Sequence variants of a minibinder against acyl-[acyl-carrier-protein] desaturase

The target is a green-plant acyl-[acyl-carrier-protein] desaturase, an enzyme that introduces a double bond into fatty acyl chains. Its binding site is mostly helical, with aromatic and aliphatic side chains alongside charged ones. The binder is a helical protein of 79 residues.

Target sequence: MLAAQGFSSGFEDQVRELRERAKEIPDEYFVVLVGDMITEEALPTYQTMLNTLDGTRDETGANPSSWATWTRAWTAEENRHTDLLNKYLYLCGRVDMRQVEKTIQYLIGSGMDPGTENSPYLGFIYTTFQERATFISHGNTARLAKVHGDMNLAQLCGSIAADEKRHETAYTKILEKLFEIDPNGSVLAFADMMRKKISMPAHLMYDGQDENLFDHYSSVAQRIGVYTAKDYADIVEYLVERWRVKELTGLSADGRQAQDYVCGLAPRIRRLEERAQERAKETPFIPFSWVSGREVKL

Starting binder sequence: GESLGFIRRREMFRMMMLFAMLARYNRGNDDLRQQFADFMYDFFQDIFRENEDYYRREFPYFADQLPDSLRDIFRELLR

This is the structural model for those sequences.
């Protein structure tokens, strides 16, 4: 019997209340919340970073095996917010977690390369952008949970967003110094990454059915306002301003080209978005395996 | 804000690995390496100072898991 005396009774009541609150939340929200969680699982693993540490052995004195052992032990302990969100999704009664787990397994099997090519400058810039994107995304899922009357879910998503904001602040502060110390290397990396488009490995999502799953999830996130093309442009503009990229001096010819590129990028993205919106049509309803095949408007 | 607040151990690990990669990447340029190393110490000192009680309490529980060079850096930063 699974029930412990007293614990089972209190736990069952809490699950019932959680499920009652979840009933008032539309399927589109759960599609985006699931996609956000899967995207978190697709972040570059410590294994990818460990592949670059062979070159740091002489400078740190650290054995790559020791780093790998420490990384596995530390990260296994530290994963609390993902655990709580995962537990919510298992308990809420709205999500087919078997299909979610299947999607994660396909994604792990696809290879997760963010394209930073062993450059620490690219690594810092990619991570900074990603932390701000996840801050915005989780903040919006918290806001929408509140709109739908679930203050407990709003608090969960909000605490995740607060962590992402602290991480983003830390990384932007590091990059501010990198731009001060090596402006040419920093701006070249910024431009290089933006030309590659911030490519989340999550774009390889597949649940065994939907060949365009990432695009479909992204369309729902755009429509309900969790993470939009406007947000993407706003992040670029924010980082260019935060790092004072327009005011950099002493750059190589390639550095000046990179500076011009990143400083002009946000307006260009906004013009492209504007044209796309002018061509927008009625979007279809499609089934999502994550919500038991129920149809959600894109 | 400029206040860093609490930084989780997973993100501190990622930052430290990226700083180690930065030192390797600029191998042969001692001036850049020194400037980055000085910044790294100041940066982590600020993080630890903002949450000193937490990191002093937690350090004994993860110290044995750290490579020796990182353990020494943490001890210096927590002094």
């Amino acid at each position: 019997m699974l029930a412990a005396q007293g614990f089972s009774s209190g736990f069952e009541d809490q699950v019932r209340e959680l499920r009652e609150r979840a009933k008032e939340i539309p399927d589109e929200y759960f599609v985006v919340l699931v996609g956000d969680m899967i995207t978190e699982e697709a972040l570059p693993t410590y294994q990818t970073m460990l592949n670059t540490l062979d070159g740091t052995r002489d400078e740190t004195g650290a054995n790559p095996s020791s780093w790998a052992t420490w990384t596995r032990a530390w990260t296994a302990e530290e994963n609390r917010h993902t655990d709580l969100l995962n537990k919510y999704l298992y308990l809420c009664g709205r999500v087919d977690m078997r299909q979610v787990e299947k999607t994660i397994q396909y994604l792990i099997g696809s290879g997760m390369d963010p394209g930073t090519e062993n450059s620490p400058y690219l690594g810092f810039i990619y991570t900074t952008f990603q932390e701000r994107a996840t801050f915005i995304s989780h903040g919006n899922t918290a806001r929408l949970a509140k709109v739908h009357g679930d203050m407990n879910l709003a608090q969960l998503c909000g605490s995740i967003a607060a962590d992402e904001k602290r991480h983003e602040t830390a990384y932007t502060k590091i990059l501010e110094k990198l731009f001060e110390i090596d402006p040419n290397g920093s701006v070249l990396a910024f431009a290089d990454m933006m030309r590659k488009k911030i490519s989340m490995p999550a774009h390889l999502m597949y649940d065994g059915q939907d060949e365009n799953l990432f695009d479909h999830y992204s369309s729902v996130a755009q429509r309900i306002g969790v993470y939009t093309a406007k947000d993407y442009a706003d992040i670029v503009e924010y980082l260019v301003e935060r790092w004072r990229v327009k005011e950099l001096t002493g750059l190589s010819a390639d550095g000046r080209q990179a500076q011009d590129y990143v400083c002009g990028l946000a307006p260009r993205i906004r013009r492209l978005e504007e044209r796309a919106q002018e061509r927008a049509k009625e979007t279809p309803f499609i089934p999502f395996s994550w919500v038991s095949g129920r149809e959600v408007k894109l | 804000g400029e206040s860093l607040g609490f930084i989780r151990r997973r993100e501190m690990f990622r930052m430290m690995m990226l700083f180690a990669m930065l030192a390797r990447y600029n191998r042969g340029n001692d001036d850049l390496r020194q400037q980055f190393a000085d910044f790294m110490y100041d940066f982590f000192q600020d993080i630890f100072r903002e949450n000193e009680d937490y990191y002093r309490r937690e350090f004994p529980y993860f110290a044995d898991q750290l490579p020796d060079s990182l353990r020494d850096i943490f001890r210096e930063l927590l002094r």

All structures and changes in binding described here are computed, not measured. Each design is made from, and compared with, the parent sequence, meaning the best binder up to that point.

1. What does R27V do in a binder loop, where Arg27 only grazes the target's Gly55 and Glu59? Result: Predicted binding is essentially unchanged, and the parent sequence stays. Val27 finds no lasting partner, which suggests that this position contributes little.

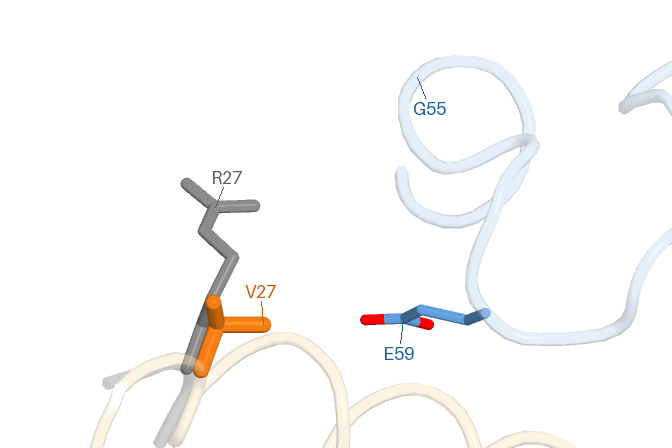
R27V near target Gly55 and Glu59, with the old side chain gray, the new one orange and the target's residues blue. The close-ups each come from a single predicted structure, whose polar contacts are dashed; the text counts only contacts that most of the models share.

2. The binder's first residue, Gly1, has no consistent contact with the target. What happens with G1Q? Result: The design is predicted to bind about as well as its parent and is set aside. Gln1 merely brushes target Lys173, probably too lightly to matter.

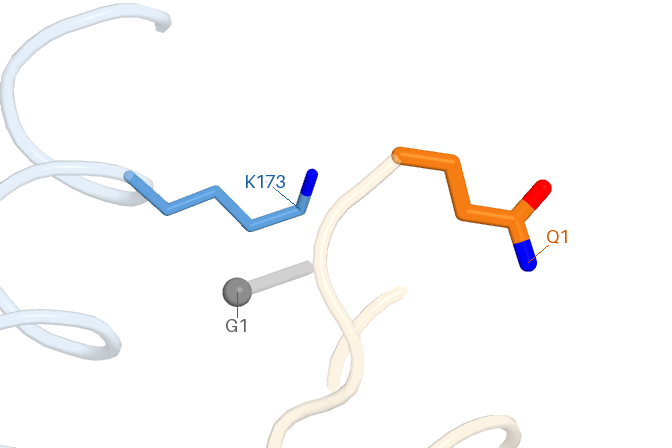
G1Q near target Lys173, with the old binder superimposed on the new pose.

3. Binder Arg8, in the loop before helix 1, lies against target Glu78 and forms a salt bridge with Asp163, close to the target's positive Arg166. How does the charge reversal R8D fare? Result: Predicted binding is improved, and this design becomes the parent sequence. Asp8 gives up those contacts and hydrogen-bonds to target His167. Removing a positive charge beside Arg166 plausibly outweighs the lost salt bridge, since an ion pair's value depends on the charges around it.

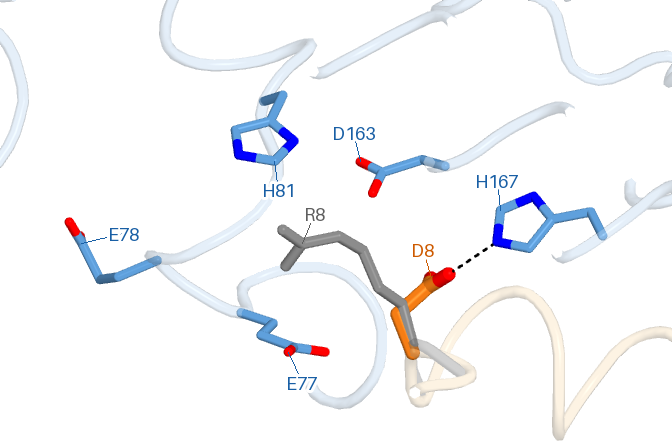
R8D with target Glu77, Glu78, His81, Asp163 and His167.

4. Gln35, in binder helix 2, rests against target Ile181. What follows when Q35G removes its side chain? Result: Predicted binding stays about level, and the mutation is not kept. Gly35 hardly reaches Ile181, but binder Leu32 now meets target Ile181 and Asp182, which may compensate.

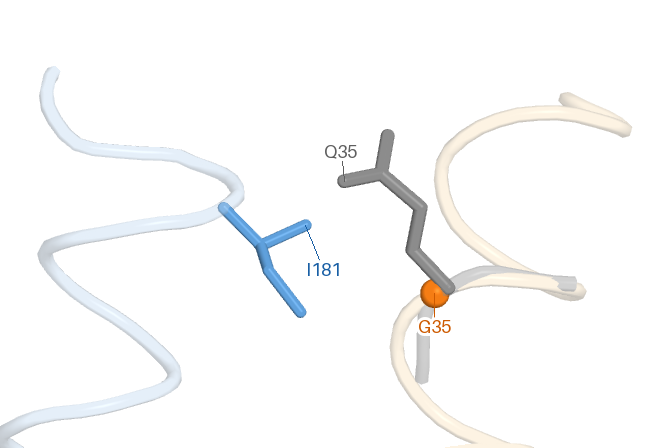
Q35G beside target Ile181.

5. Leu22, in binder helix 1, sits against target Pro120 and Tyr121. What is the effect of L22F? Result: The design is predicted to bind better and takes over as the parent sequence. Phe22 keeps both partners and also reaches target Leu178. The larger aromatic side chain probably fills this hydrophobic patch more completely.

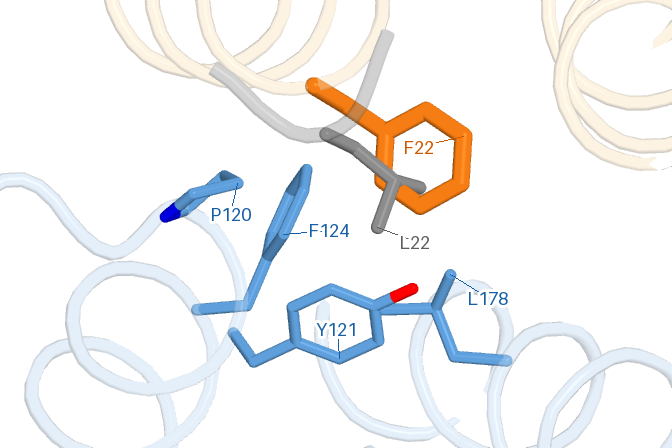
L22F among target Pro120, Tyr121, Phe124 and Leu178.

6. Arg9, at the start of binder helix 1, forms a salt bridge with target Glu77. What comes of R9L? Result: There is no appreciable change in predicted binding, so Arg9 stays. Leu9 lies against target Trp74 instead, apparently exchanging a charged contact for a nonpolar one of similar worth.

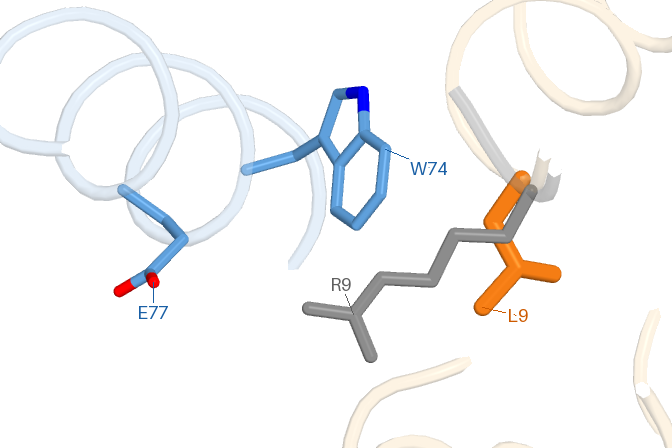
R9L with target Trp74 and Glu77.

7. In binder helix 1, Met21 contacts target Met49 and Pro120, while Phe22 contacts target Pro120, Tyr121 and Leu178. How does M21Y+F22K compare? Result: Predicted binding is greatly reduced, and the parent sequence stands. Tyr21 keeps Pro120 but loses Met49, and Lys22 no longer reaches Leu178. The salt bridge from binder Arg9 to target Glu77 also disappears. Placing a charge in a hydrophobic patch is a likely cost, although neither mutation is tested alone.

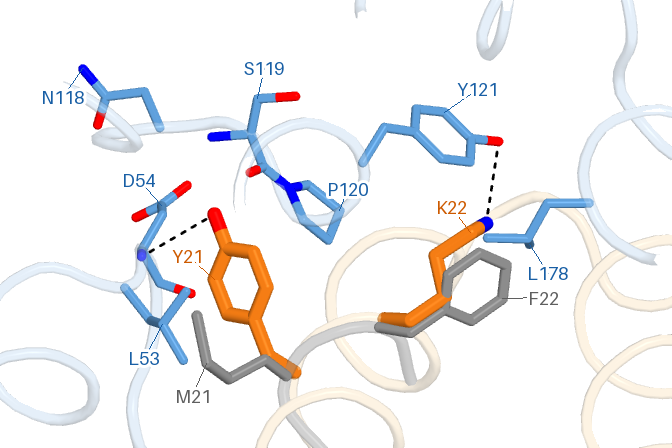
M21Y+F22K with target residues including Leu53, Asn118, Pro120, Tyr121 and Leu178.

8. Ile7, in the binder's opening loop, leans on target Arg166. What does I7D do? Result: The design is predicted to bind far worse and is dropped. Asp7 does not pair with Arg166 and only skims target Arg80. Binder Phe6 loses its backbone hydrogen bond to Arg166, and binder Glu2 and Leu4 lose their contacts with target Lys173. Isoleucine's nonpolar bulk may therefore help seat the whole loop.

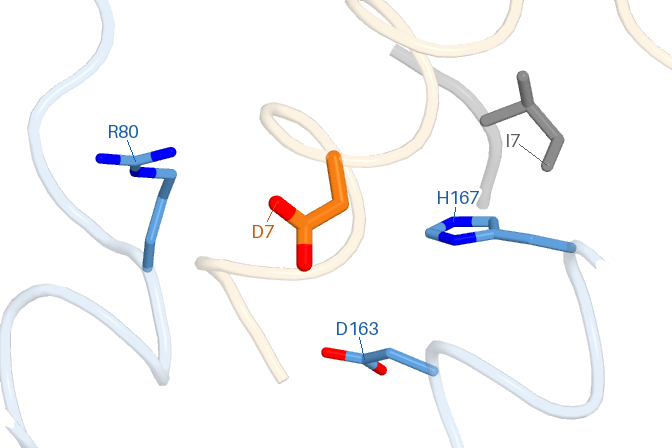
I7D with target Arg80, Asp163 and His167, the old binder overlaid on the new pose.

9. Binder Arg9 pairs with target Glu77, and Leu66, in binder helix 3, touches target Trp70. What happens with R9V+L66F? Result: Predicted binding is improved, and both mutations enter the parent sequence. Val9 trades the salt bridge for contact with target Trp74, while Phe66 remains on Trp70. Better nonpolar packing over these tryptophans is a reasonable explanation. R9L makes a similar trade with no predicted gain, but valine is not leucine, so the credit stays with the pair.

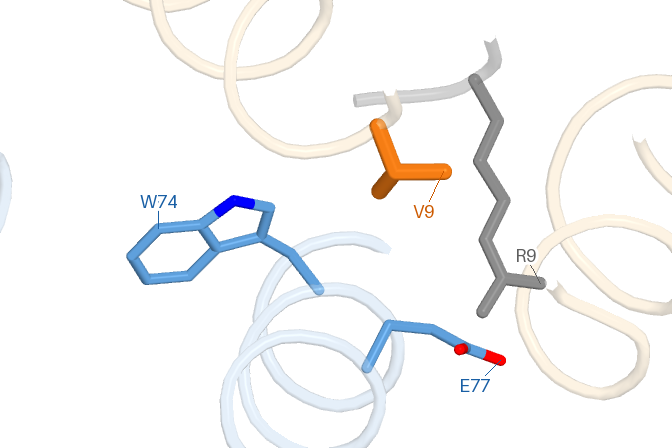
R9V with target Trp74 and Glu77.

10. Binder Asp8 hydrogen-bonds to target His167. How does D8P affect the design? Result: Predicted binding is about the same, and Asp8 is retained. Pro8 nestles against His167 without the hydrogen bond. This supports the inference that R8D helps mainly by removing arginine.

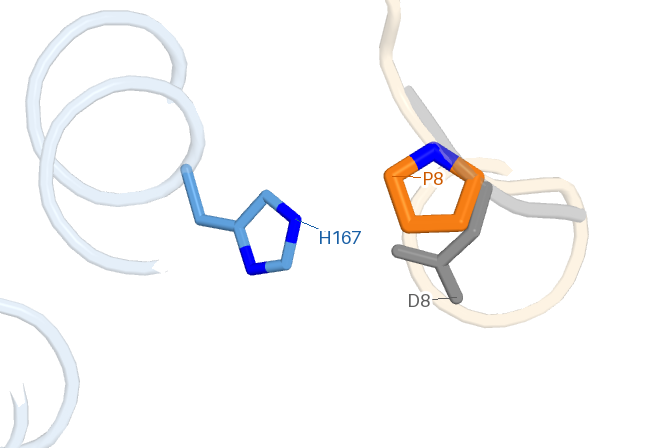
D8P beside target His167.

11. Leu18, in binder helix 1, contacts target Met49, Gly123 and Phe124, and Leu32, in helix 2, contacts target Ile181. What does L18W+L32Y bring? Result: The design is predicted to bind much like its parent and is not carried forward. Trp18 leaves Met49, adds target Pro44 and Thr116, and hydrogen-bonds to target Thr127, while Tyr32 adds target Asp182. Meanwhile binder Asp8 loses its bond to target His167 and sits near the target's negative Glu77, possibly offsetting those additions.

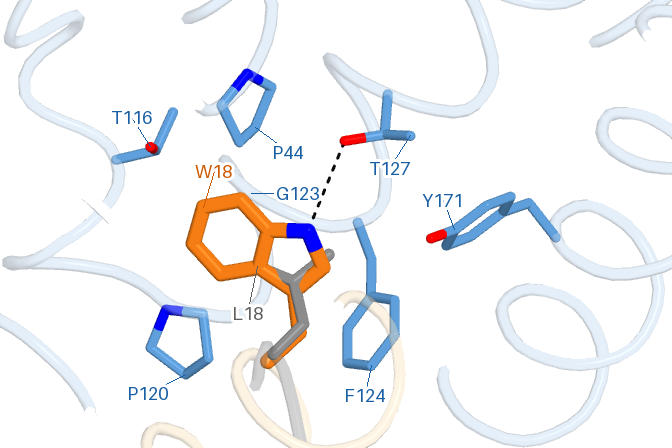
L18W among target residues including Pro44, Thr116, Gly123, Phe124 and Thr127.

12. Ala20, in binder helix 1, is only just within reach of target Leu53 and Trp67. What about A20Y? Result: Predicted binding is effectively unchanged, leaving the parent sequence in place. Tyr20 meets target Thr56, but binder Tyr61, Phe62 and Gln65 lose contacts elsewhere, so the changes may cancel.

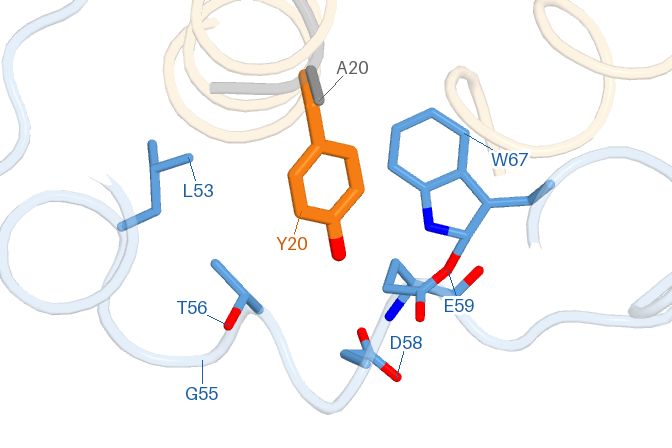
A20Y with target residues including Leu53, Thr56 and Trp67.

13. Met12, also in binder helix 1, makes glancing contact with target Trp70. Does M12I alter anything? Result: The design is predicted to bind about equally well and is not adopted. Ile12 touches Trp70 just as lightly, suggesting that neither side chain supplies much of the interface.

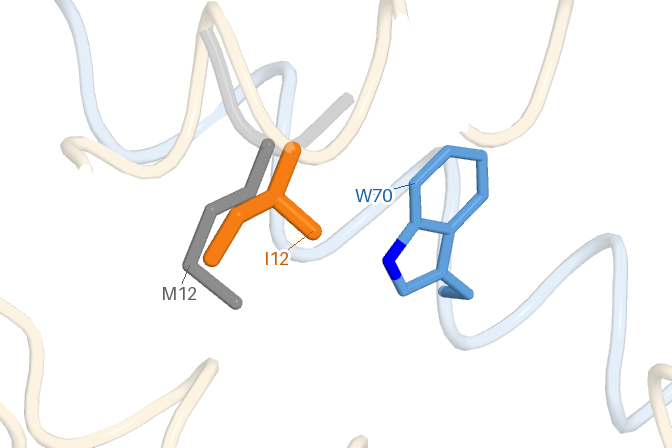
M12I near target Trp70.

14. Leu77, in binder helix 3, lies against target Trp67. What follows from L77K? Result: Predicted binding holds roughly steady, and Leu77 remains. Lys77 has no persistent contact with the target. The lost packing may be dispensable, or balanced by new contacts such as binder Met12 on target Trp70.

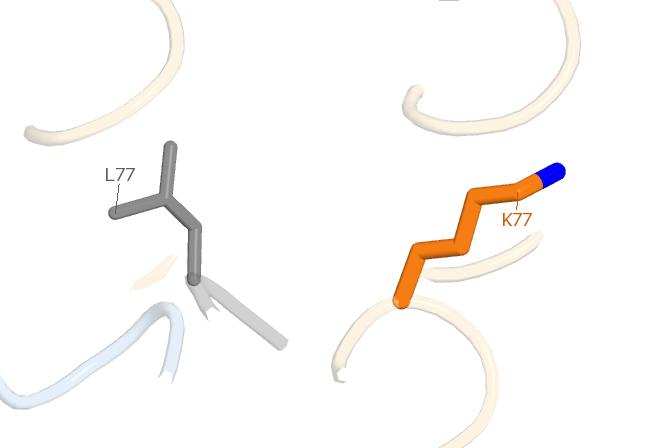
L77K, with the old binder superimposed on the new pose and no target residue near enough to draw.

15. In binder helix 1, Met16 contacts target Trp67 and Trp70, and Met17 contacts target Met49 and Leu50. How does M16F+M17Q fare? Result: Predicted binding is practically unchanged, so both methionines stay. Phe16 keeps both tryptophans, whereas Gln17 keeps only Leu50. The contacts cannot tell us whether both mutations are neutral or one offsets the other.

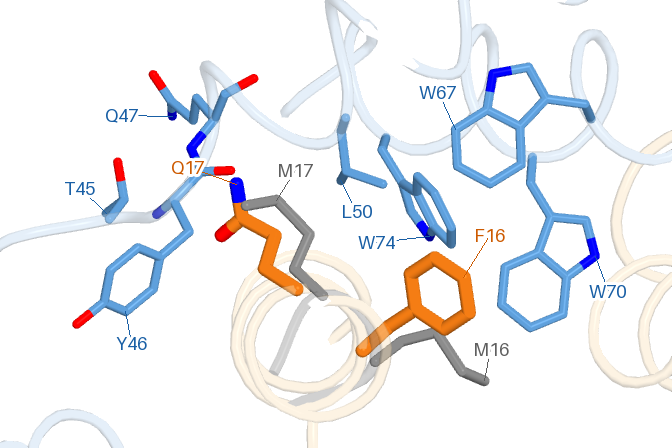
M16F+M17Q with target residues including Tyr46, Leu50, Trp67, Trp70 and Trp74.

16. Ser69, in binder helix 3, lightly brushes target Ser66. What does S69N do? Result: The design is predicted to bind no differently to any clear degree, and the parent sequence is kept. Asn69 grazes target Ser66 and Thr69, apparently replacing one marginal polar side chain with another.

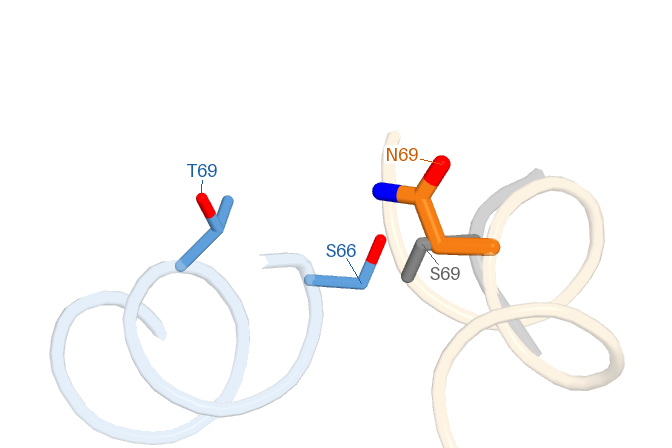
S69N near target Ser66 and Thr69.

The best of the series is design 9, which carries R8D+R9V+L22F+L66F. It is predicted to bind far better than the starting sequence, and its interface is modelled with confidence.

Final binder sequence: GESLGFIDVREMFRMMMLFAMFARYNRGNDDLRQQFADFMYDFFQDIFRENEDYYRREFPYFADQFPDSLRDIFRELLR

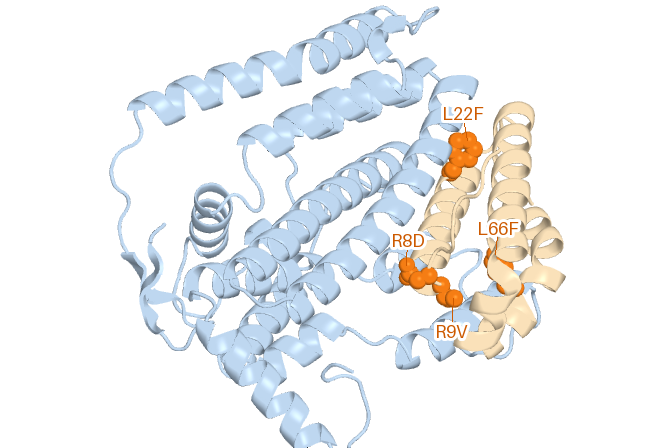
The whole final complex, with the target pale blue, the binder pale orange and the side chains that differ from the start as orange spheres.

What, then, does this target want from a binder? The predictions favor a broad nonpolar face supported by a few polar contacts. On binder helix 1, Phe13, Met16, Met17 and Leu18 cover target residues including Tyr46, Met49, Leu50 and Trp70, and an aromatic ring at position 22 spans target Pro120, Tyr121 and Leu178. Binder Arg14 adds a salt bridge to target Glu131, while binder Phe36, Phe39 and Phe43 gather around target Ile174. These last four residues and Phe13 are never varied, so their roles rest on the modelled structure alone.

The predictions also favor valine at binder position 9 together with phenylalanine at 66, against target Trp74 and Trp70. In the opening loop, they prefer nonpolar isoleucine at position 7 and either aspartate or proline at 8. They argue against aspartate at 7, arginine at 8, and the combination of tyrosine at 21 with lysine at 22. Mutations at lightly engaged binder positions such as 1, 12, 27 and 69 offer no clear predicted gain.